# An Antibody Fv Against the Spo0A C-Terminal Domain, Round by Round

The target is the C-terminal domain of sporulation initiation factor Spo0A from a Lachnospiraceae bacterium.

Target sequence: MTLEEVLMEVHYLKSYKGYPCLVSCVKRVVEDETRLCEIRKRVYLPVAEEQGIKLQNLEKNLRTVRDVFQMRGGIKMLEKHLGGKHEFFIYPRELIEALADCITNE

Starting design, an antibody Fv with its VH and VL chains, each numbered sequentially from its first residue: VH: QVQLVESGPEMRKPGESLKISCKTSGYTFTDYWIAWVRQLPGKGLQWMGIINPNDGKTRYHPSVQGHVTMSTDSSLTTAYLQWSSLKASDTGIYYCARNQLRGSSISILGSWGQGTLVTVSS VL: DIQLTQSPDSLAVSLGERATINCKSSQSLLLKSVDLQALAWYQHKSGQPPKLLFFWASRRASGVSDRFSGSGSGTDFTLTIDNLQAEDVALYYCQHFLRSPSNFGQGTKLEIK

Predicted complex (target, then binder):
Amino acid sequence: MTLEEVLMEVHYLKSYKGYPCLVSCVKRVVEDETRLCEIRKRVYLPVAEEQGIKLQNLEKNLRTVRDVFQMRGGIKMLEKHLGGKHEFFIYPRELIEALADCITNE
Amino acid sequence: QVQLVESGPEMRKPGESLKISCKTSGYTFTDYWIAWVRQLPGKGLQWMGIINPNDGKTRYHPSVQGHVTMSTDSSLTTAYLQWSSLKASDTGIYYCARNQLRGSSISILGSWGQGTLVTVSS
Amino acid sequence: DIQLTQSPDSLAVSLGERATINCKSSQSLLLKSVDLQALAWYQHKSGQPPKLLFFWASRRASGVSDRFSGSGSGTDFTLTIDNLQAEDVALYYCQHFLRSPSNFGQGTKLEIK
């Protein structure tokens, strides 16, 4: 399942501020999953710089993406695709990790 | 500290069965897919397939589909490659390798066994 | 199936010089969702298992010298070894991982001139 397909299933539009933020974060985790261990330093800061926004604004955008994703049935959709059970996401990094797993499996 | 230790060299005749093993350690066995890669005489590396130890899902290269079987035993943290009927053309070195990415079927091979020499001749 | 063709099949390079190995795929290796190139490089020395050098075309694996670099996109990829050392004598393989089967290239033999 592509990242675009996942986001379309929850009606998360490309025009939303969080879309490019999320995509860039997922890309960096797909490149190197160990970045999850220091996610603010190794993912969020570089993405904020790339997007031309402050770190606190990036993190706000990611929290909004997490909330919209959960509100629109995203957790159930991921369980169906990946198997297993997913609890609601407390932190945006949990969404980012789940999406990276989703797009790196056949 | 991730380690894959393969079983020793094997000699067989055509038509015989064989099962070789790949004992893993230093990581959670079910978190990573295991690939098998062979090198036939005078040839380069050939990707044979990949198996998910968590659920037993497999992907085979078409050229070996139906000829070999991959399996795992989670209690022994061991992956296996087996033939029910060997051919002389199966002679070669067989490597197991662990996927680089956790929980991913994308075949990036970061950790390797030492290789098992399989010789099949009359 | 995606096929990979390496060039040259073998090359000899003087110590301290640059070695360049090319890999061409029959199809684009772009994973569009994340704009990443599904290409890896391996070193295979006699008597040892293969060693991962690069993945995502340019991501250096742990323990790989900075004299090595990987580059390319789409269908054309390059492994470069600067300041060639004697220990770099090996076979080198590209491999795609866009989808199964994850084929290797035919290999390139690198020797000291």

The structures and outcomes described here all come from computer modelling, not from measurement; they are plausible, but no experiment has checked them.

Round 1. Two mutations were made together in the starting design: VH R102H in CDR-H3 and VL L36I in CDR-L1. Arg102 made a hydrogen bond to the target's Glu33 through its backbone, while Leu36 rested against the target's Lys27, Val30 and Glu31. The pair is predicted to weaken binding greatly, and the starting design remained the current lead. The model could not settle on a reliable placement for the variant, so there are no new contacts to read. One possible reason is the loss of arginine's full positive charge near acidic residues of the target, but the round cannot separate the two changes.

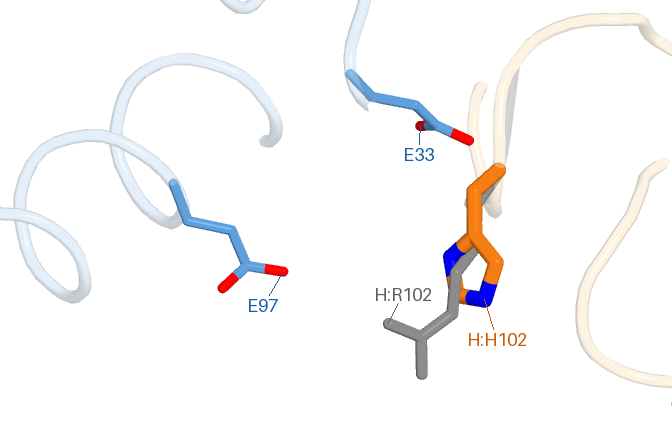
VH R102H near the target's Glu33 and Glu97, with the old side chain in gray, the new one in orange and the target in blue; the variant is laid onto the earlier design's pose. Only one of the repeated predictions is pictured each time, with dashes for its possible hydrogen bonds; the text goes by what most predictions agree on, which may be fewer bonds.

Round 2. A single mutation, VL R99L, changed CDR-L3 of the current lead. Arg99 had only a marginal contact with the target's Glu106. Leucine here is predicted to be very harmful, and the lead did not change. Again no trustworthy pose emerged. Arginine can offset the negative charge of Glu106 and leucine cannot, which may be why so slight a contact mattered.

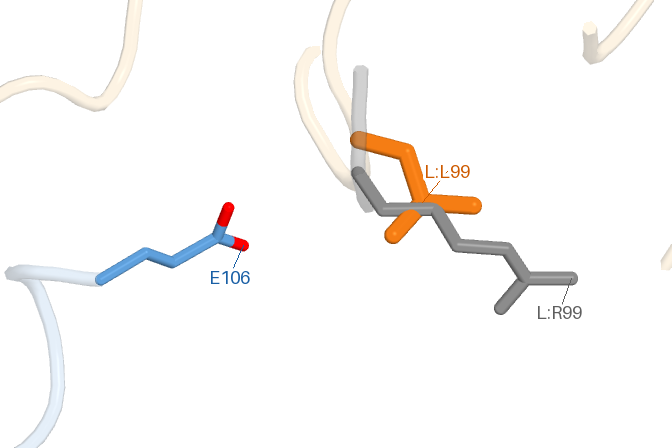
VL R99L beside the target's Glu106.

Round 3. The mutation was VH L101E, in CDR-H3. Leu101 lay at the edge of the interface, just reaching the target's Val30 and Glu33. The variant is a far poorer predicted binder, so the current lead stayed in place. The model gave no dependable position for the new side chain. A likely reason is charge: glutamate would bring a second negative group towards Glu33, in a part of the target that already holds several acids.

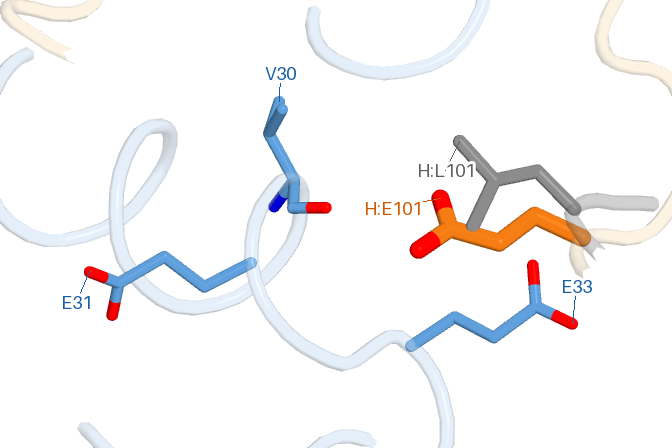
VH L101E near the target's Val30, Glu31 and Glu33, with the variant laid onto the earlier design's pose.

Round 4. Two VL mutations were combined, S33N in CDR-L1 and R99Q in CDR-L3. The side chain of Ser33 hydrogen-bonded to the backbone of the target's Leu3 and also lay against that residue; Arg99 made its marginal contact with Glu106. Together the changes are predicted to diminish binding severely, and the lead was kept. No credible pose was found. Glutamine, like leucine before it, lacks arginine's positive charge, so R99Q is a reasonable suspect, though S33N was never tested alone.

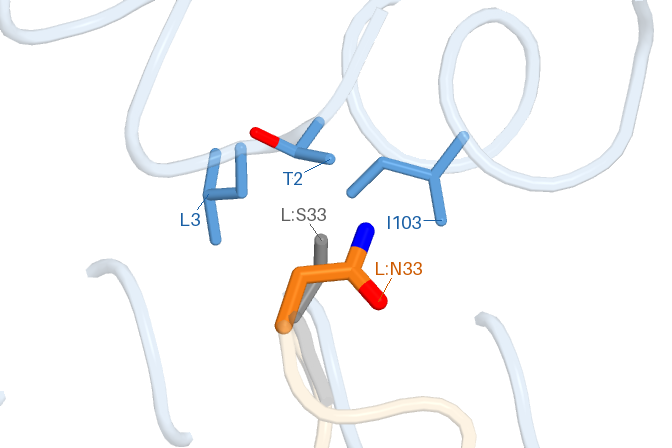
VL S33N near the target's Thr2, Leu3 and Ile103.

Round 5. VH Q100S, in CDR-H3, was tested alone. Gln100 had no more than a fleeting contact with the target's Glu33. The mutation is predicted to be harmless, but with no gain to offer it was not carried forward. Ser100 kept the same faint contact. Swapping one uncharged polar residue for a smaller one probably changed little because the position was contributing little.

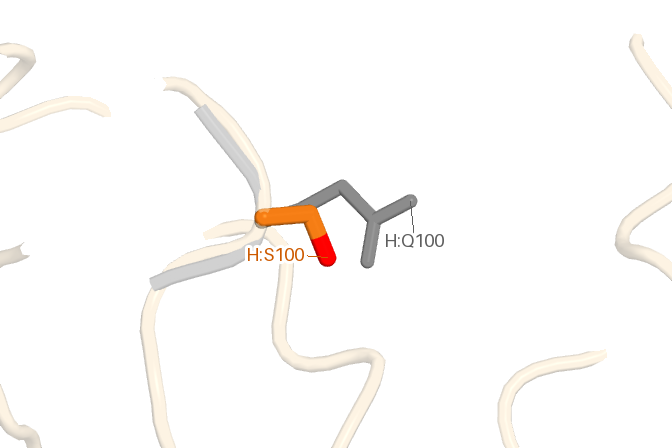
VH Q100S, with no target residue close enough to be drawn.

Round 6. The next mutation was VH G103N, also in CDR-H3. Gly103 had no side chain to offer, but its backbone hydrogen-bonded to the target's Asn105. The change is predicted to strengthen binding, and the design carrying Asn103 became the current lead. The backbone hydrogen bond to Asn105 was retained. Elsewhere, the side chain of VH Arg59 gained a hydrogen bond to the backbone of the target's Glu106. The contacts do not show how Asn103 itself would bring about the improvement.

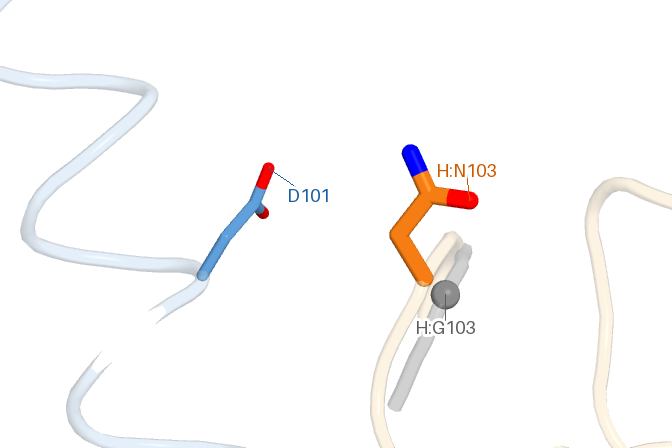
VH G103N near the target's Asp101.

Round 7. VH P53A in CDR-H2 was joined by VL R59T in CDR-L2. Pro53 had no lasting contact with the target. VL Arg59 was much busier: it formed a salt bridge with Asp32, hydrogen-bonded to the backbone of Glu31 and lay against both residues, yet it also sat near the positively charged Arg35 and Arg42. The pair is predicted to leave binding about unchanged, and the lead stood. Thr59 retained only a light touch on Glu31. Perhaps losing the attraction to Asp32 was balanced by relief from the two target arginines, although P53A was present as well.

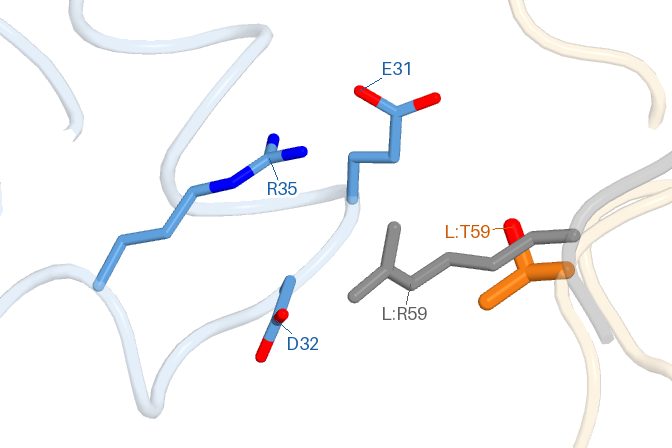
VL R59T near the target's Glu31, Asp32 and Arg35.

Round 8. Here VH I106F in CDR-H3 was paired with VL L36V in CDR-L1. Ile106 sat against the target's Thr104, and Leu36 covered Lys27, Val30 and Glu31. This combination is predicted to be very harmful, and the current lead was retained. The model offered no reliable pose. Valine is smaller than leucine and may fill the space over Val30 less well, but this round alone cannot say which mutation did the damage.

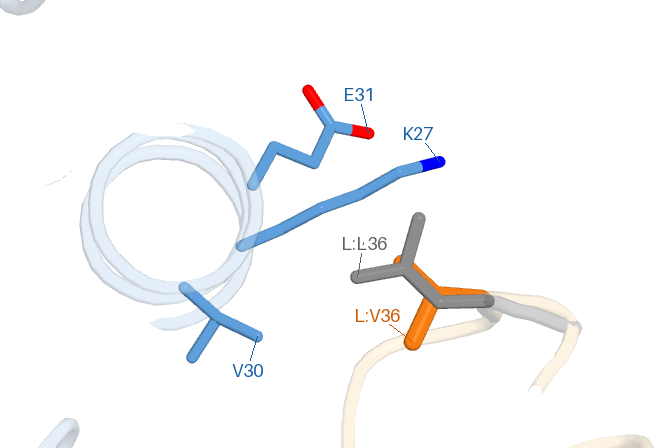
VL L36V near the target's Lys27, Val30 and Glu31.

Round 9. VH I106F was tried again, this time with VL R59K. As before, Ile106 met Thr104, while VL Arg59 held Asp32 and Glu31 with Arg35 and Arg42 close by. The double mutant is a better predicted binder and became the current lead. Phe106 still rested on Thr104. Lys59 kept the salt bridge with Asp32 and its contact with both acidic residues, but lost the hydrogen bond to the backbone of Glu31. It was also no longer crowded by the target's arginines, which may have helped. The larger, aromatic Phe106 may have contributed too; the round does not divide the credit. It does show that I106F can be accommodated, which shifts suspicion for round 8 towards L36V.

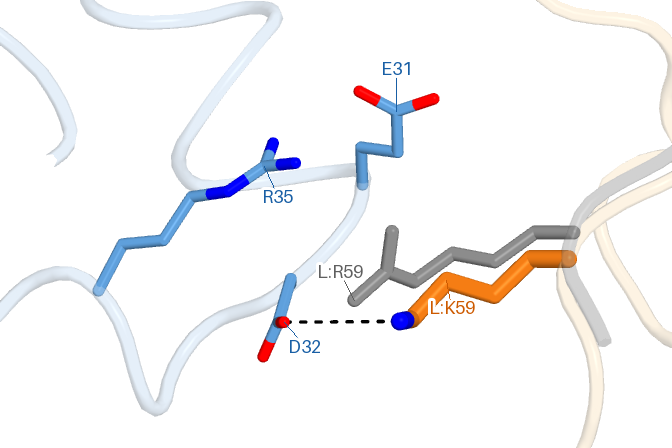
VL R59K near the target's Glu31, Asp32 and Arg35.

Round 10. The same two positions changed once more, with VH F106L and VL K59R. Phe106 was in contact with Thr104, and Lys59 was paired with Asp32 and lay along Glu31. Predicted binding was essentially level with the current lead, which was therefore kept. Leu106 still covered Thr104. Arg59 recovered its hydrogen bond to the backbone of Glu31, but also its closeness to Arg35 and Arg42, so gain and cost may have cancelled.

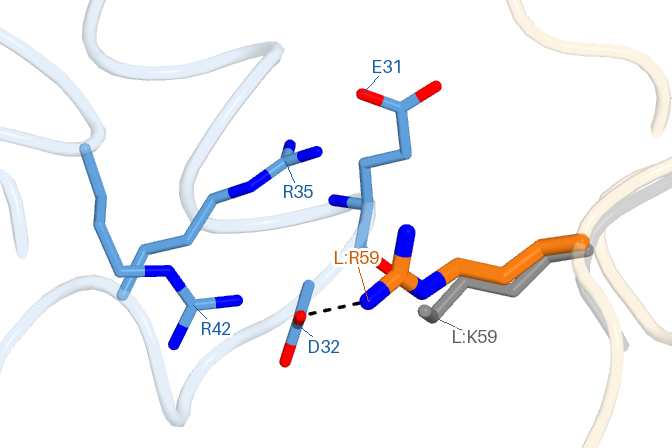
VL K59R near the target's Glu31, Asp32, Arg35 and Arg42.

Round 11. VH F106L returned, now alongside VL L36M. Phe106 touched Thr104; Leu36 lay over Lys27, Val30 and Glu31. The pair is predicted to weaken binding, by a clear but not drastic margin, and the lead was unchanged. Both new residues kept the contacts of the old ones, but VL Trp56 lost its contact with Glu31. Since F106L had been part of a neutral pair, L36M is the likelier cause, perhaps because flexible methionine fits less well than leucine. That remains unproven.

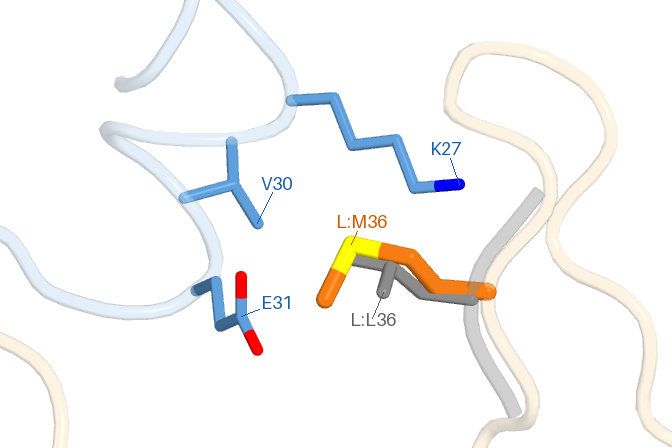
VL L36M near the target's Lys27, Val30 and Glu31.

Round 12. Two VL mutations came together: F55V, in the framework, and S100A, in CDR-L3. Phe55 just reached the target's Glu31. Ser100 hydrogen-bonded to Glu106 through both its backbone and its side chain. The changes are predicted to be harmless overall, and the current lead was kept. Val55 had no lasting contact, and Ala100 only grazed Glu106. Meanwhile the side chain of VH Ser104 gained a hydrogen bond to Thr104, which may have made up for part of the loss.

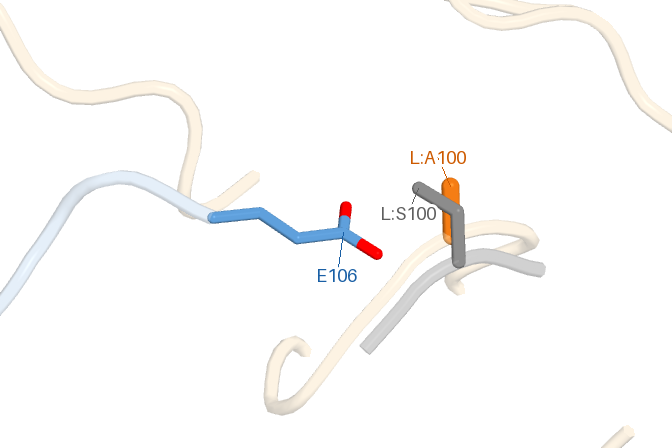
VL S100A beside the target's Glu106.

Round 13. VH N103T in CDR-H3 was combined with VL D35W in CDR-L1. The backbone of Asn103 hydrogen-bonded to the target's Asn105, and Asp35 had a slight contact with Lys27. The double mutant is a much poorer predicted binder, so the lead held. No dependable pose was available. Tryptophan replaces a small negative residue near a lysine with a bulky neutral one, a plausible cause, but N103T may share the blame.

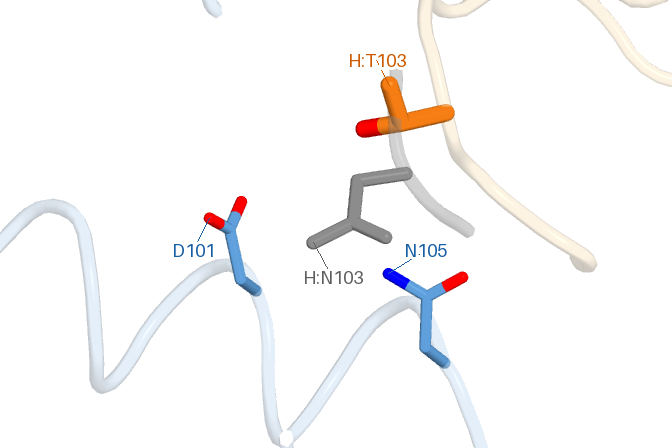
VH N103T near the target's Asp101 and Asn105.

Round 14. Two VH mutations were made, Y32F in CDR-H1 and R102Y in CDR-H3. Tyr32 lightly touched the target's Glu33. In the current lead, Arg102 formed salt bridges with Glu97 and Asp101. Binding is predicted to diminish sharply, and the lead was not replaced. The variant had no trustworthy pose. Tyrosine cannot supply the positive charge that faced those two acids, which probably matters, though Y32F was not tested separately.

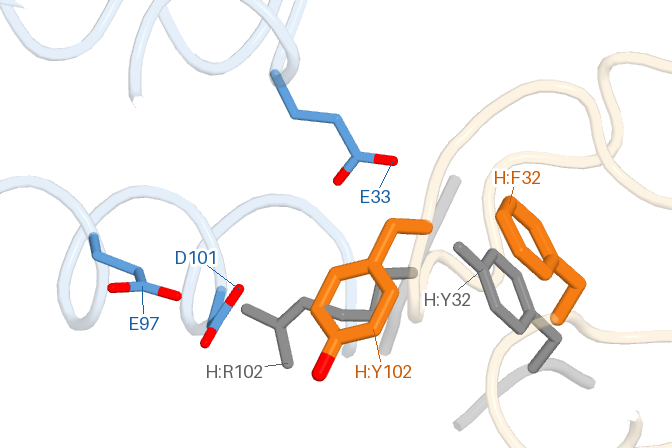
VH R102Y and Y32F near the target's Glu33, Glu97 and Asp101.

Round 15. VH Q100R and VH L101R altered neighbouring positions in CDR-H3. Gln100 and Leu101 each had only a faint contact with Glu33. Together the mutations are predicted to boost binding greatly, and the design became the current lead. Arg101 formed a salt bridge with Glu33, hydrogen-bonded through its side chain to the backbone of Val29 and Val30, and lay against Val30, Glu33 and Thr104. Arg100 made only light contact with Asp32 and Glu33. VL Ser33 regained its contact with Leu3, whereas VL Lys59 no longer lay against Glu31 and Asp32. Positive charge facing acidic residues is the likely reason; the contacts point mainly to Arg101, but the two arginines were not separated.

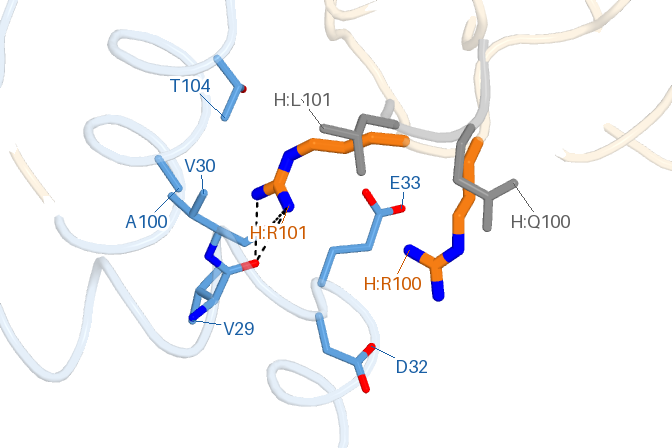
VH L101R and Q100R near the target's Val29, Val30, Asp32, Glu33, Ala100 and Thr104.

The best design overall is the one from round 15. It carries VH Q100R, L101R, G103N and I106F with VL R59K, and is predicted to bind far better than the starting design: VH: QVQLVESGPEMRKPGESLKISCKTSGYTFTDYWIAWVRQLPGKGLQWMGIINPNDGKTRYHPSVQGHVTMSTDSSLTTAYLQWSSLKASDTGIYYCARNRRRNSSFSILGSWGQGTLVTVSS VL: DIQLTQSPDSLAVSLGERATINCKSSQSLLLKSVDLQALAWYQHKSGQPPKLLFFWASKRASGVSDRFSGSGSGTDFTLTIDNLQAEDVALYYCQHFLRSPSNFGQGTKLEIK

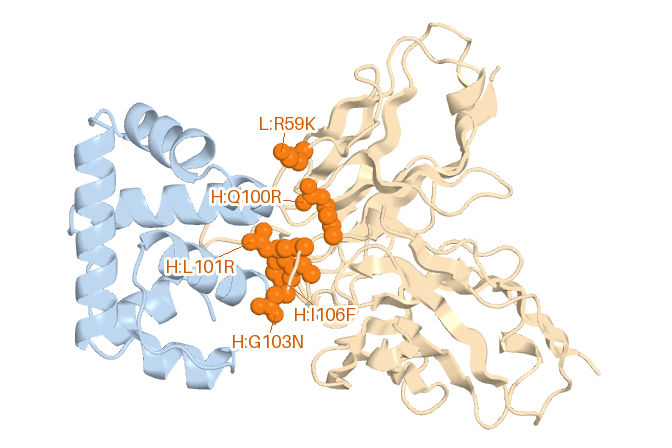
The whole final complex, with the target in pale blue, the binder in pale orange and the side chains that differ from the start as orange spheres.

What this target wants from a binder, as far as the predictions go, is positive charge set against its acidic patches. In CDR-H3, they favor arginine at VH 101, facing Glu33, and disfavor glutamate there. They also favor keeping arginine at VH 102, where both replacements failed, though each had a partner. VL 99 seems to need arginine near Glu106, since leucine failed alone and glutamine failed in a pair. VH Arg59 also forms a salt bridge with Glu106 in the final model.

The rest of the interface calls for a close fit. VL 36 favors leucine over Lys27, Val30 and Glu31: isoleucine, valine and methionine all appeared in weaker pairs, none tested alone. VL Val34 and Trp56 add nonpolar contact nearby. VH 106 accepts a nonpolar side chain against Thr104, with no firm preference between phenylalanine and leucine. Asparagine is favored over glycine at VH 103, while threonine there remains in doubt.

Other positions look more forgiving. VL 59 tolerated lysine, arginine and, in a pair, threonine, so its salt bridge with Asp32 seems useful but not essential, and the target's nearby Arg35 and Arg42 may limit what a positive charge gains. VL Ser100 could become alanine, in a pair, without predicted loss. The main things to avoid are negative charge facing Glu33, loss of the arginines near the target's acids, and reshaping the leucine at VL 36.